Q: An arginine on a loop sits beside a largely nonpolar helical patch of this target, a CBS domain-containing protein from unclassified Acidobacteriota. How does the 78-residue minibinder meet it?

Target: MLATGKAQMTVEEALRDERLASLPLSAPVWVPRGTSLRETLRLMREQGVGCVLVCEDDRPVGIFTERDVLNKLIGSGVSESEAVDRFMTADPACLTPRHTLGDAVRMMTGHGYRHIPLLDERGRRSGLVAARDIVNYIAEHFPAEVVNLPPRLHQMFNTPEGG

Starting binder: MDPRIVEFVLGRLPPAERRALEAELERAPGDEREYRKAVRQAFETVALSLMAMLQRGEGDPDDVRAELDRVLAVRKQV

Predicted structure:
């Protein structure tokens, strides 16, 4: 395990205190408005990403994801020459790098988002946080116990139900 | 999302259904990457839900944290 200097931090403290800027995020992959589905899909495959920002200049105006491909394109007969704009989620909810991991978790669980664009102080694209990034961060800093360890029955005396 | 995947992630799937789902994940070589991605995304969704529970103080925090640890451990093996 690579040391981060935070080995004694609880998950709750990490969610409250760690900033999105602390995550090892790649720069977002993006296309201009009007980019074709063909080019957008090619870029997604080439870059190995499940999500592309659609931008007007430096400002995100939409987000297009693998979920959109599954829900809107598979079996649809849509021409790949169509603009990605017609199939993206317009005006996506965004955060900043100063927001916390907890802020992102609330947005993702509250709205079903798996990707959130990050904006800098001038409203320009700065990054992209995915559900995977948060989960990987927590998994790396709070290693799971071995799956076959005995149950901890005495710690479960007050569970709400047997389920 | 296939509801069986959520129950699989939580360890609640009856053994016959678990074996059937595992067989489906192994049987489709051309689609195997997509099935594994869907299962991994289900683990991520459950993990985020457990984190949200910790944030809101829902449930016993020791129990929620233990379940999160279990989900993350199983996810690594998928």
């Amino acid at each position: 395990m690579l040391a981060t200097g935070k080995a004694q931090m609880t998950v709750e403290e990490a969610l409250r205190d760690e900033r999105l800027a602390s995550l090892p995020l790649s720069a977002p992959v993006w296309v201009p408005r009007g980019t074709s589905l063909r080019e957008t899909l090619r870029l997604m495959r080439e870059q190995g990403v499940g999500c592309v920002l659609v931008c007007e200049d430096d400002r995100p105006v939409g987000i297009f994801t693998e979920r959109d491909v599954l829900n809107k394109l598979i079996g649809s007969g849509v021409s790949e020459s169509e603009a990605v704009d017609r199939f993206m989620t317009a005006d996506p909810a965004c955060l900043t790098p100063r927001h916390t991991l907890g802020d992102a978790v609330r947005m993702m669980t509250g709205h079903g988002y798996r990707h959130i664009p990050l904006l800098d102080e001038r409203g320009r694209r700065s990054g992209l946080v995915a559900a995977r990034d948060i989960v990987n961060y927590i998994a790396e800093h709070f290693p799971a116990e071995v799956v076959n360890l005995p149950p901890r029955l005495h710690q479960m005396f007050n569970t709400p139900e047997g389920g | 999302m296939d509801p069986r995947i959520v129950e699989f992630v939580l360890g609640r799937l009856p053994p016959a259904e678990r074996r059937a789902l595992e067989a489906e994940l192994e049987r489709a070589p051309g689609d195997e990457r997509e099935y594994r991605k869907a299962v991994r995304q289900a683990f991520e969704t459950v993990a985020l839900s457990l984190m949200a529970m910790l944030q809101r103080g829902e449930g016993d925090p020791d129990d929620v944290r233990a379940e999160l640890d279990r989900v993350l451990a199983v996810r690594k093996q998928v």

A: That arginine is target R114, which pairs with binder E44. The binder's third helix lays L48 and M51 on the patch around target V105, M108 and V135, while its fourth helix sets L68 and L72 against target V11 and A139. All structures and binding effects here are model predictions, and experiments might show something different.

Q: Should Q55L with D69A be avoided in the binder?

A: No, the pair boosts predicted binding. On the third helix, L55 gives up glutamine's hydrogen bond to the target G102 backbone, but still touches target L15, G102 and V105 and adds R106. On the fourth, D69 rested on target A144, whereas A69 only grazes target V147. Less polar side chains may suit these surroundings, though neither change can be credited alone. Both carry forward.

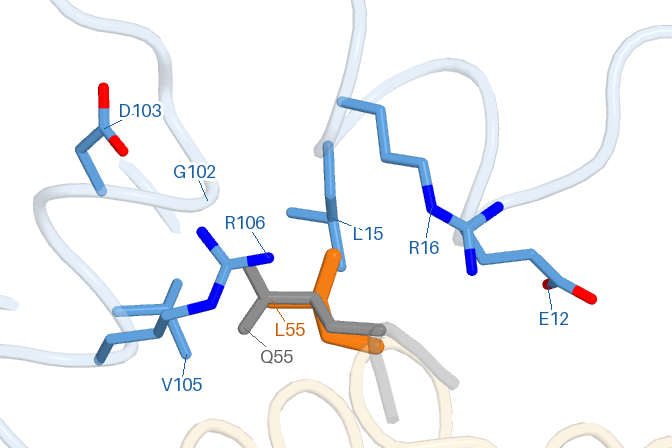
Q55L is shown near target L15, G102, V105 and R106, with the old side chain gray, the new one orange and target residues blue. In every panel, a dashed line is a polar contact in that particular model; the text follows the consensus of the predictions, so the two can differ.

Q: Does binding rise after L48Y and L54Y?

A: No, it is predicted to fall sharply. These third-helix leucines lay against the target, L48 on M108, A131 and V135, and L54 on V11 and E12. The mutant cannot be placed reliably, so its contacts are unknown. One or both tyrosines may be too bulky or polar.

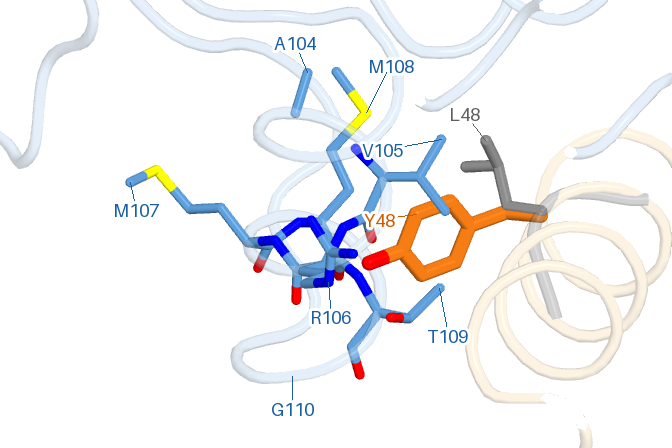
L48Y is overlaid on the earlier pose, near target V105, M108 and T109.

Q: Does binding get worse or better with L68Q and L72K?

A: Much worse, the model predicts. L68 covered target V11, and L72 covered target I138 and A139. Neither replacement holds a lasting contact, the binder shifts, and its R65 and R75 lose packing too. Polar side chains probably cannot replace this nonpolar face of the fourth helix.

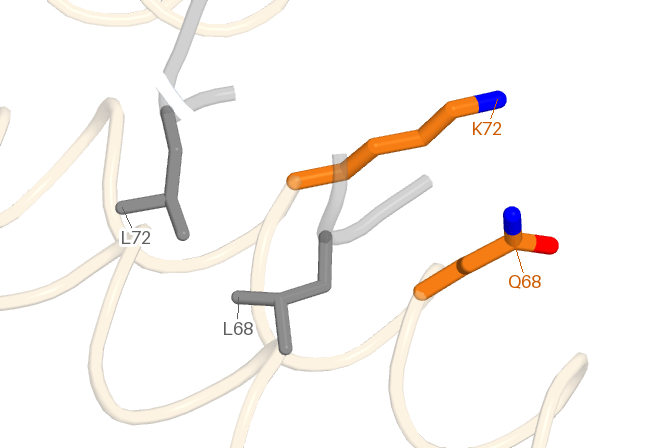
L68Q and L72K are shown with the old binder overlaid on the new pose and no target residue near enough to draw.

Q: Should R65W be avoided?

A: Yes, predicted binding drops. R65, on the fourth helix, touched target T10 and formed a salt bridge with target E12. Tryptophan instead meets target V11, F142 and E145, while binder L54 and L68 lose their hold on V11. The new packing apparently does not repay those losses.

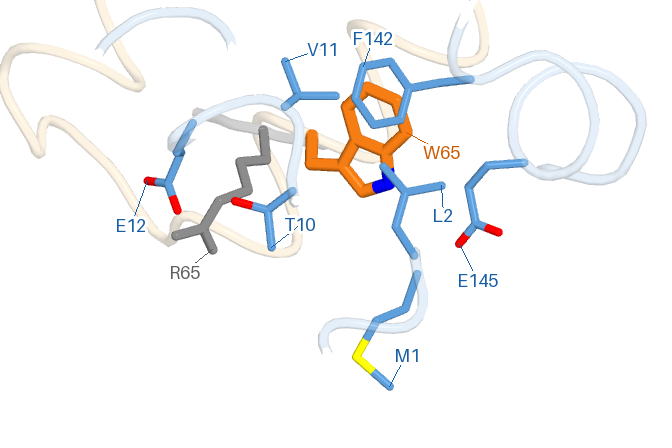
R65W is shown with target T10, V11, E12, F142 and E145.

Q: Does binding rise after L48F?

A: No, computed binding falls steeply. The ring keeps leucine's target partners, M108, A131 and V135, and adds V105, T109 and I134, while binder R65 leaves target T10. Touching more residues need not mean fitting better: the ring may crowd a space sized for leucine.

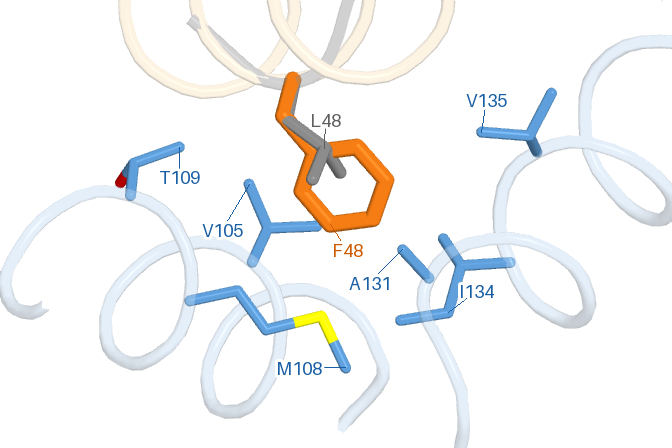
L48F is shown among target V105, M108, T109, A131, I134 and V135.

Q: Is binding worse or better with L72F and R75Q?

A: Most likely neither, by the prediction. F72 covers target I138 and A139 as leucine did. Further along the fourth helix, R75 leaned on target V135 and hydrogen-bonded to target N136, but Q75 only brushes them. Position 72 seems to have room for a ring, although neither change is kept.

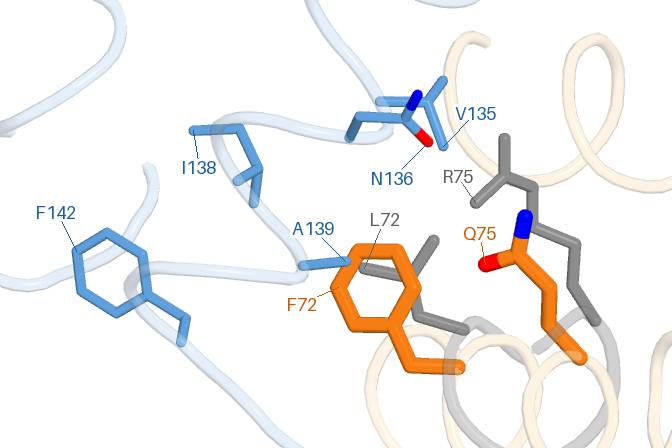
L72F and R75Q are shown near target V135, N136, I138 and A139, with the old binder overlaid on the new pose.

Q: Should P29R be avoided?

A: No, it improves predicted binding. Neither proline nor arginine at this loop position makes lasting contact with the target. The binder's placement shifts, but the contacts do not explain the gain. P29R joins Q55L and D69A in the best design so far.

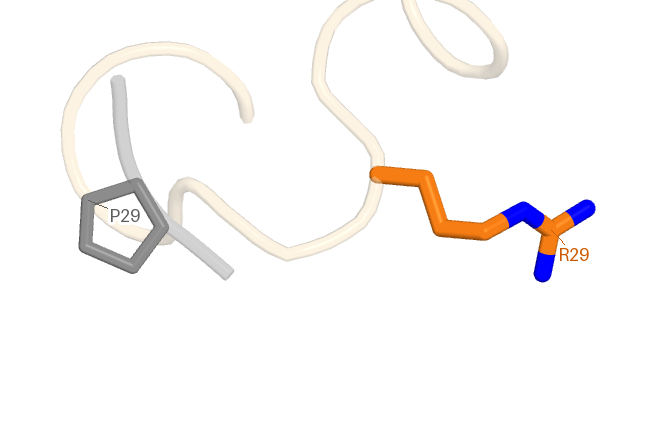
P29R is shown with the old binder overlaid on the new pose and no target residue within drawing range.

Q: Does binding rise after A69Y and A73M?

A: No, it stays flat in the model. In the best design so far, these fourth-helix alanines touch target A144 and V147, respectively. Y69 reaches target V11, F142 and V147, while M73 finds no stable partner. A gain and a loss may cancel, or both may matter little. The alanines stay.

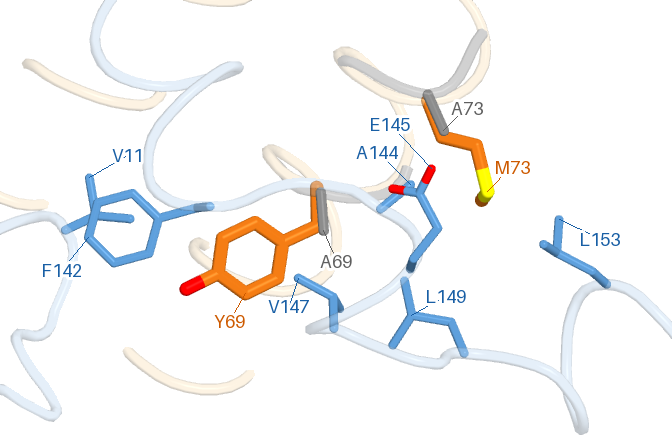
A69Y and A73M are shown with target V11, F142, A144 and V147.

Q: Does the mutant with G11Q and L55Q bind worse or better?

A: Neither, as far as the model can tell. Q11, on the binder's first helix, skims target F157. The restored Q55 regains its hydrogen bond to the target G102 backbone and loses target R106. This hints that D69A mattered more in the earlier pair, although G11Q could be masking a loss. Neither change is kept.

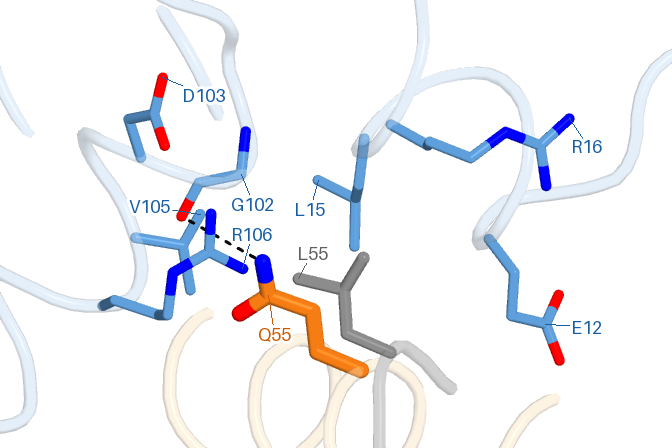
L55Q is shown beside target L15, G102, V105 and R106.

Q: Should L48I with R70K be avoided?

A: Not necessarily; the pair is predicted to be neutral. I48 retains target M108, A131 and V135 and adds V105 and I134. On the fourth helix, K70 grazes target V147, where arginine had no lasting contact. Binder E44 switches its salt bridge from target R114 to R132, and binder Q41 gains a hydrogen bond to R114. Isoleucine probably fits because it matches leucine's size, unlike the rings. The best design so far is unchanged.

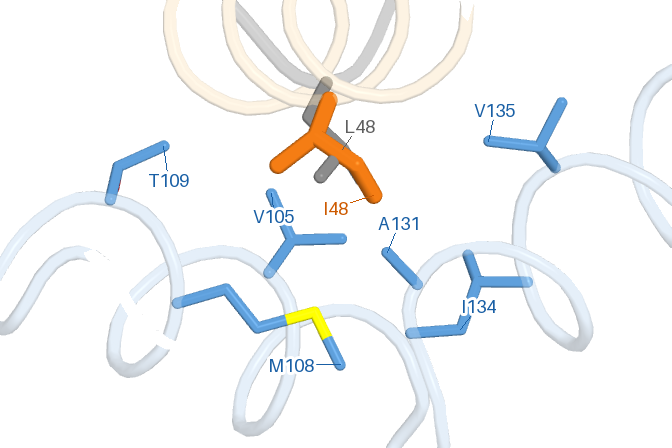
L48I is shown among target V105, M108, A131, I134 and V135.

Q: Does binding get worse or better with R65K and R75K?

A: Most likely neither, according to the model. K65 keeps the salt bridge to target E12 but loses target T10. K75 still rests on target V135, without the hydrogen bond to target N136. Set beside R65W, this suggests that positive charge is what serves position 65. Both arginines remain.

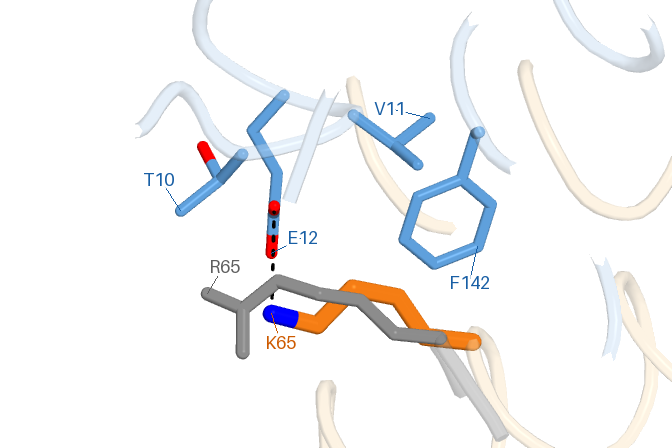
R65K is shown with target T10, V11, E12 and F142.

Q: Does binding rise after L68D and R70W?

A: No, a large fall is predicted. D68 loses leucine's contact with target V11. W70, unlike arginine, lies against target V146 and hydrogen-bonds to its backbone. The binder moves, separating its L48 from target V135 and its L54 and R65 from target E12. A charge at a nonpolar contact is a plausible cause, echoing the mutant containing L68Q, but neither mutant isolates position 68.

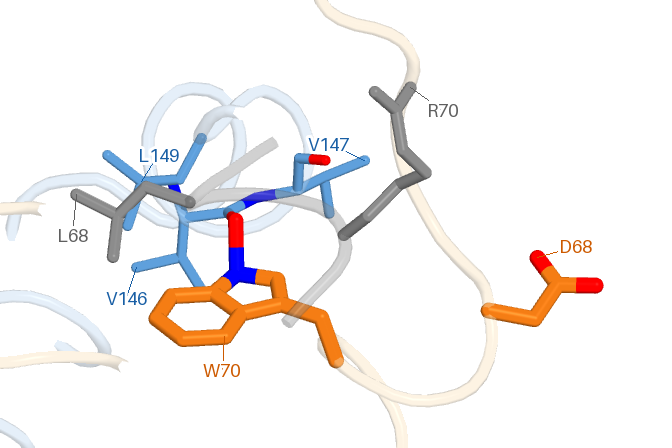
L68D and R70W are shown with target V146, V147 and L149, with the old binder overlaid on the new pose.

Q: Should E44L be avoided?

A: Not necessarily; modelled binding holds level. Leucine gives up the salt bridge to target R114, keeps target R132 and V135, and adds target A131. The binder shifts, and its Q41 also leaves R114. The salt bridge appears dispensable, perhaps because nonpolar packing compensates. E44 stays.

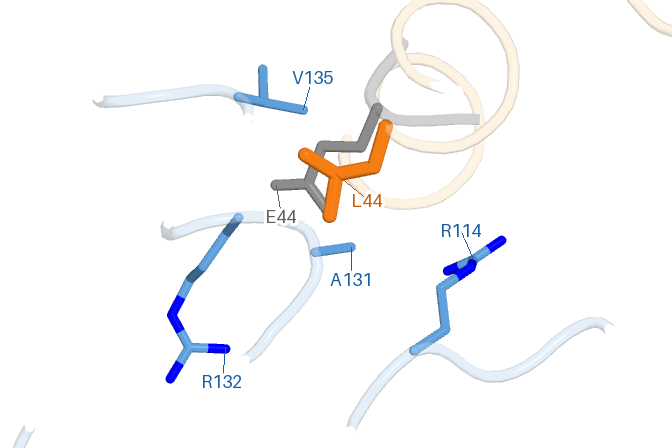
E44L is shown with target R114, A131, R132 and V135.

Q: Does binding rise after A73R?

A: No, it is expected to stay flat. Alanine touched target V147, whereas the longer arginine reaches target L149 and M156. The binder repositions, and its A69 meets target V146. Trading contacts among these loop residues seems to offer little, so A73 remains.

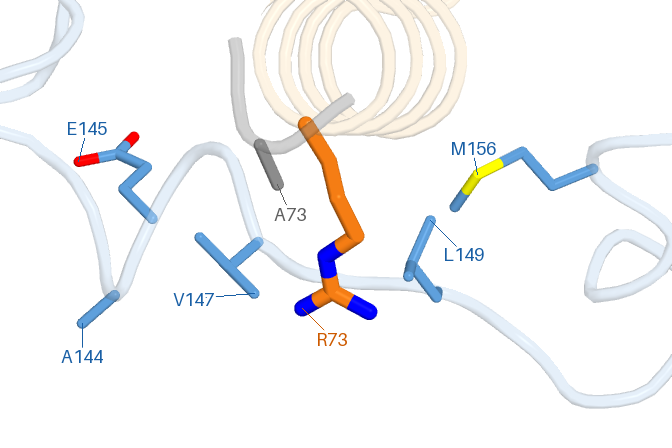
A73R is shown near target V147, L149 and M156.

Q: Is binding worse or better with Q41Y and E67H?

A: Probably neither, on the prediction. On the third helix, Y41 keeps glutamine's contact with target R114, adds a backbone hydrogen bond to it and reaches target R67. Binder position 67, on the fourth helix, has no stable partner either way. Binder E44 gains a salt bridge to target R132, but binder L48 loses target V135, possibly offsetting the gains. Neither change carries forward.

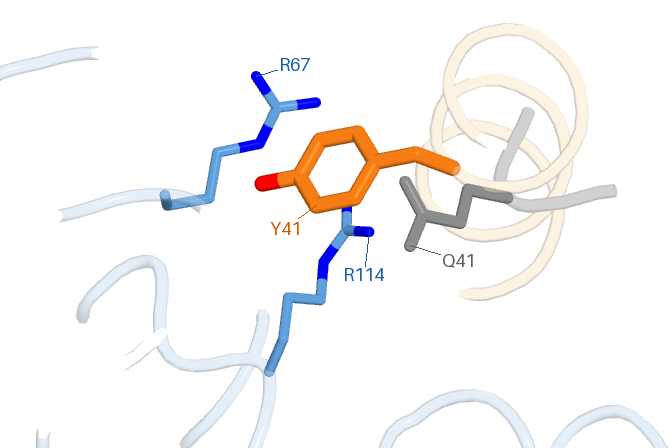
Q41Y is shown beside target R67 and R114.

Q: Should R75I with Q77Y be avoided?

A: Not necessarily; the computed effect is neutral. I75 loses arginine's contacts with target V135 and N136, and binder A47 also leaves V135. Position 77, near the binder's end, holds no contact before or after. Once more R75 looks replaceable, though the pair is not kept.

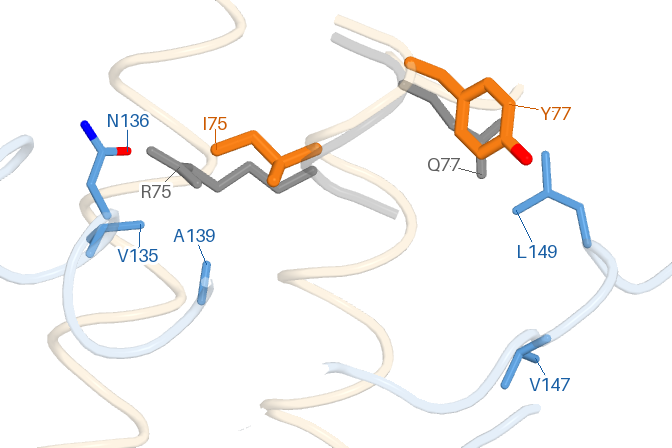
R75I and Q77Y are shown with target V135, N136, A139, V147 and L149.

Q: Which design is best overall?

A: The one carrying P29R, Q55L and D69A. It is predicted to bind far better than the start, with a confidently modelled interface.

Final binder: MDPRIVEFVLGRLPPAERRALEAELERARGDEREYRKAVRQAFETVALSLMAMLLRGEGDPDDVRAELARVLAVRKQV

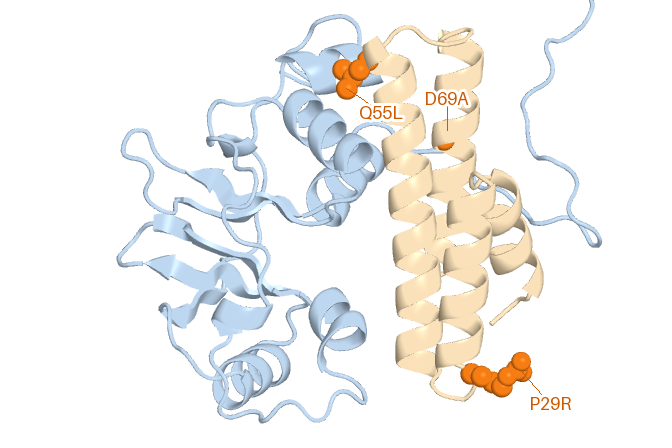
The final complex is shown with the target pale blue, the binder pale orange and the side chains from P29R, Q55L and D69A as orange spheres.

Q: What does this target want from a binder?

A: The predictions favor a nonpolar face of well-matched size on the third and fourth helices. Binder position 48 suits leucine or isoleucine against target M108, A131 and V135. Nearby M51 lies on the same patch, though it is never varied. Leucines at binder positions 54 and 68 cover target V11, and leucine or phenylalanine at 72 covers target I138 and A139. At 65, arginine or lysine supplies a positive partner for target E12.

The predictions also favor binder L55 with A69, and R29 for reasons the contacts leave open. Binder positions 41, 44, 73 and 75 tolerate the replacements tried without benefiting. What the predictions disfavor is an aromatic ring at 48, tryptophan at 65 and, judging from paired changes, polar or charged side chains at 68 and 72.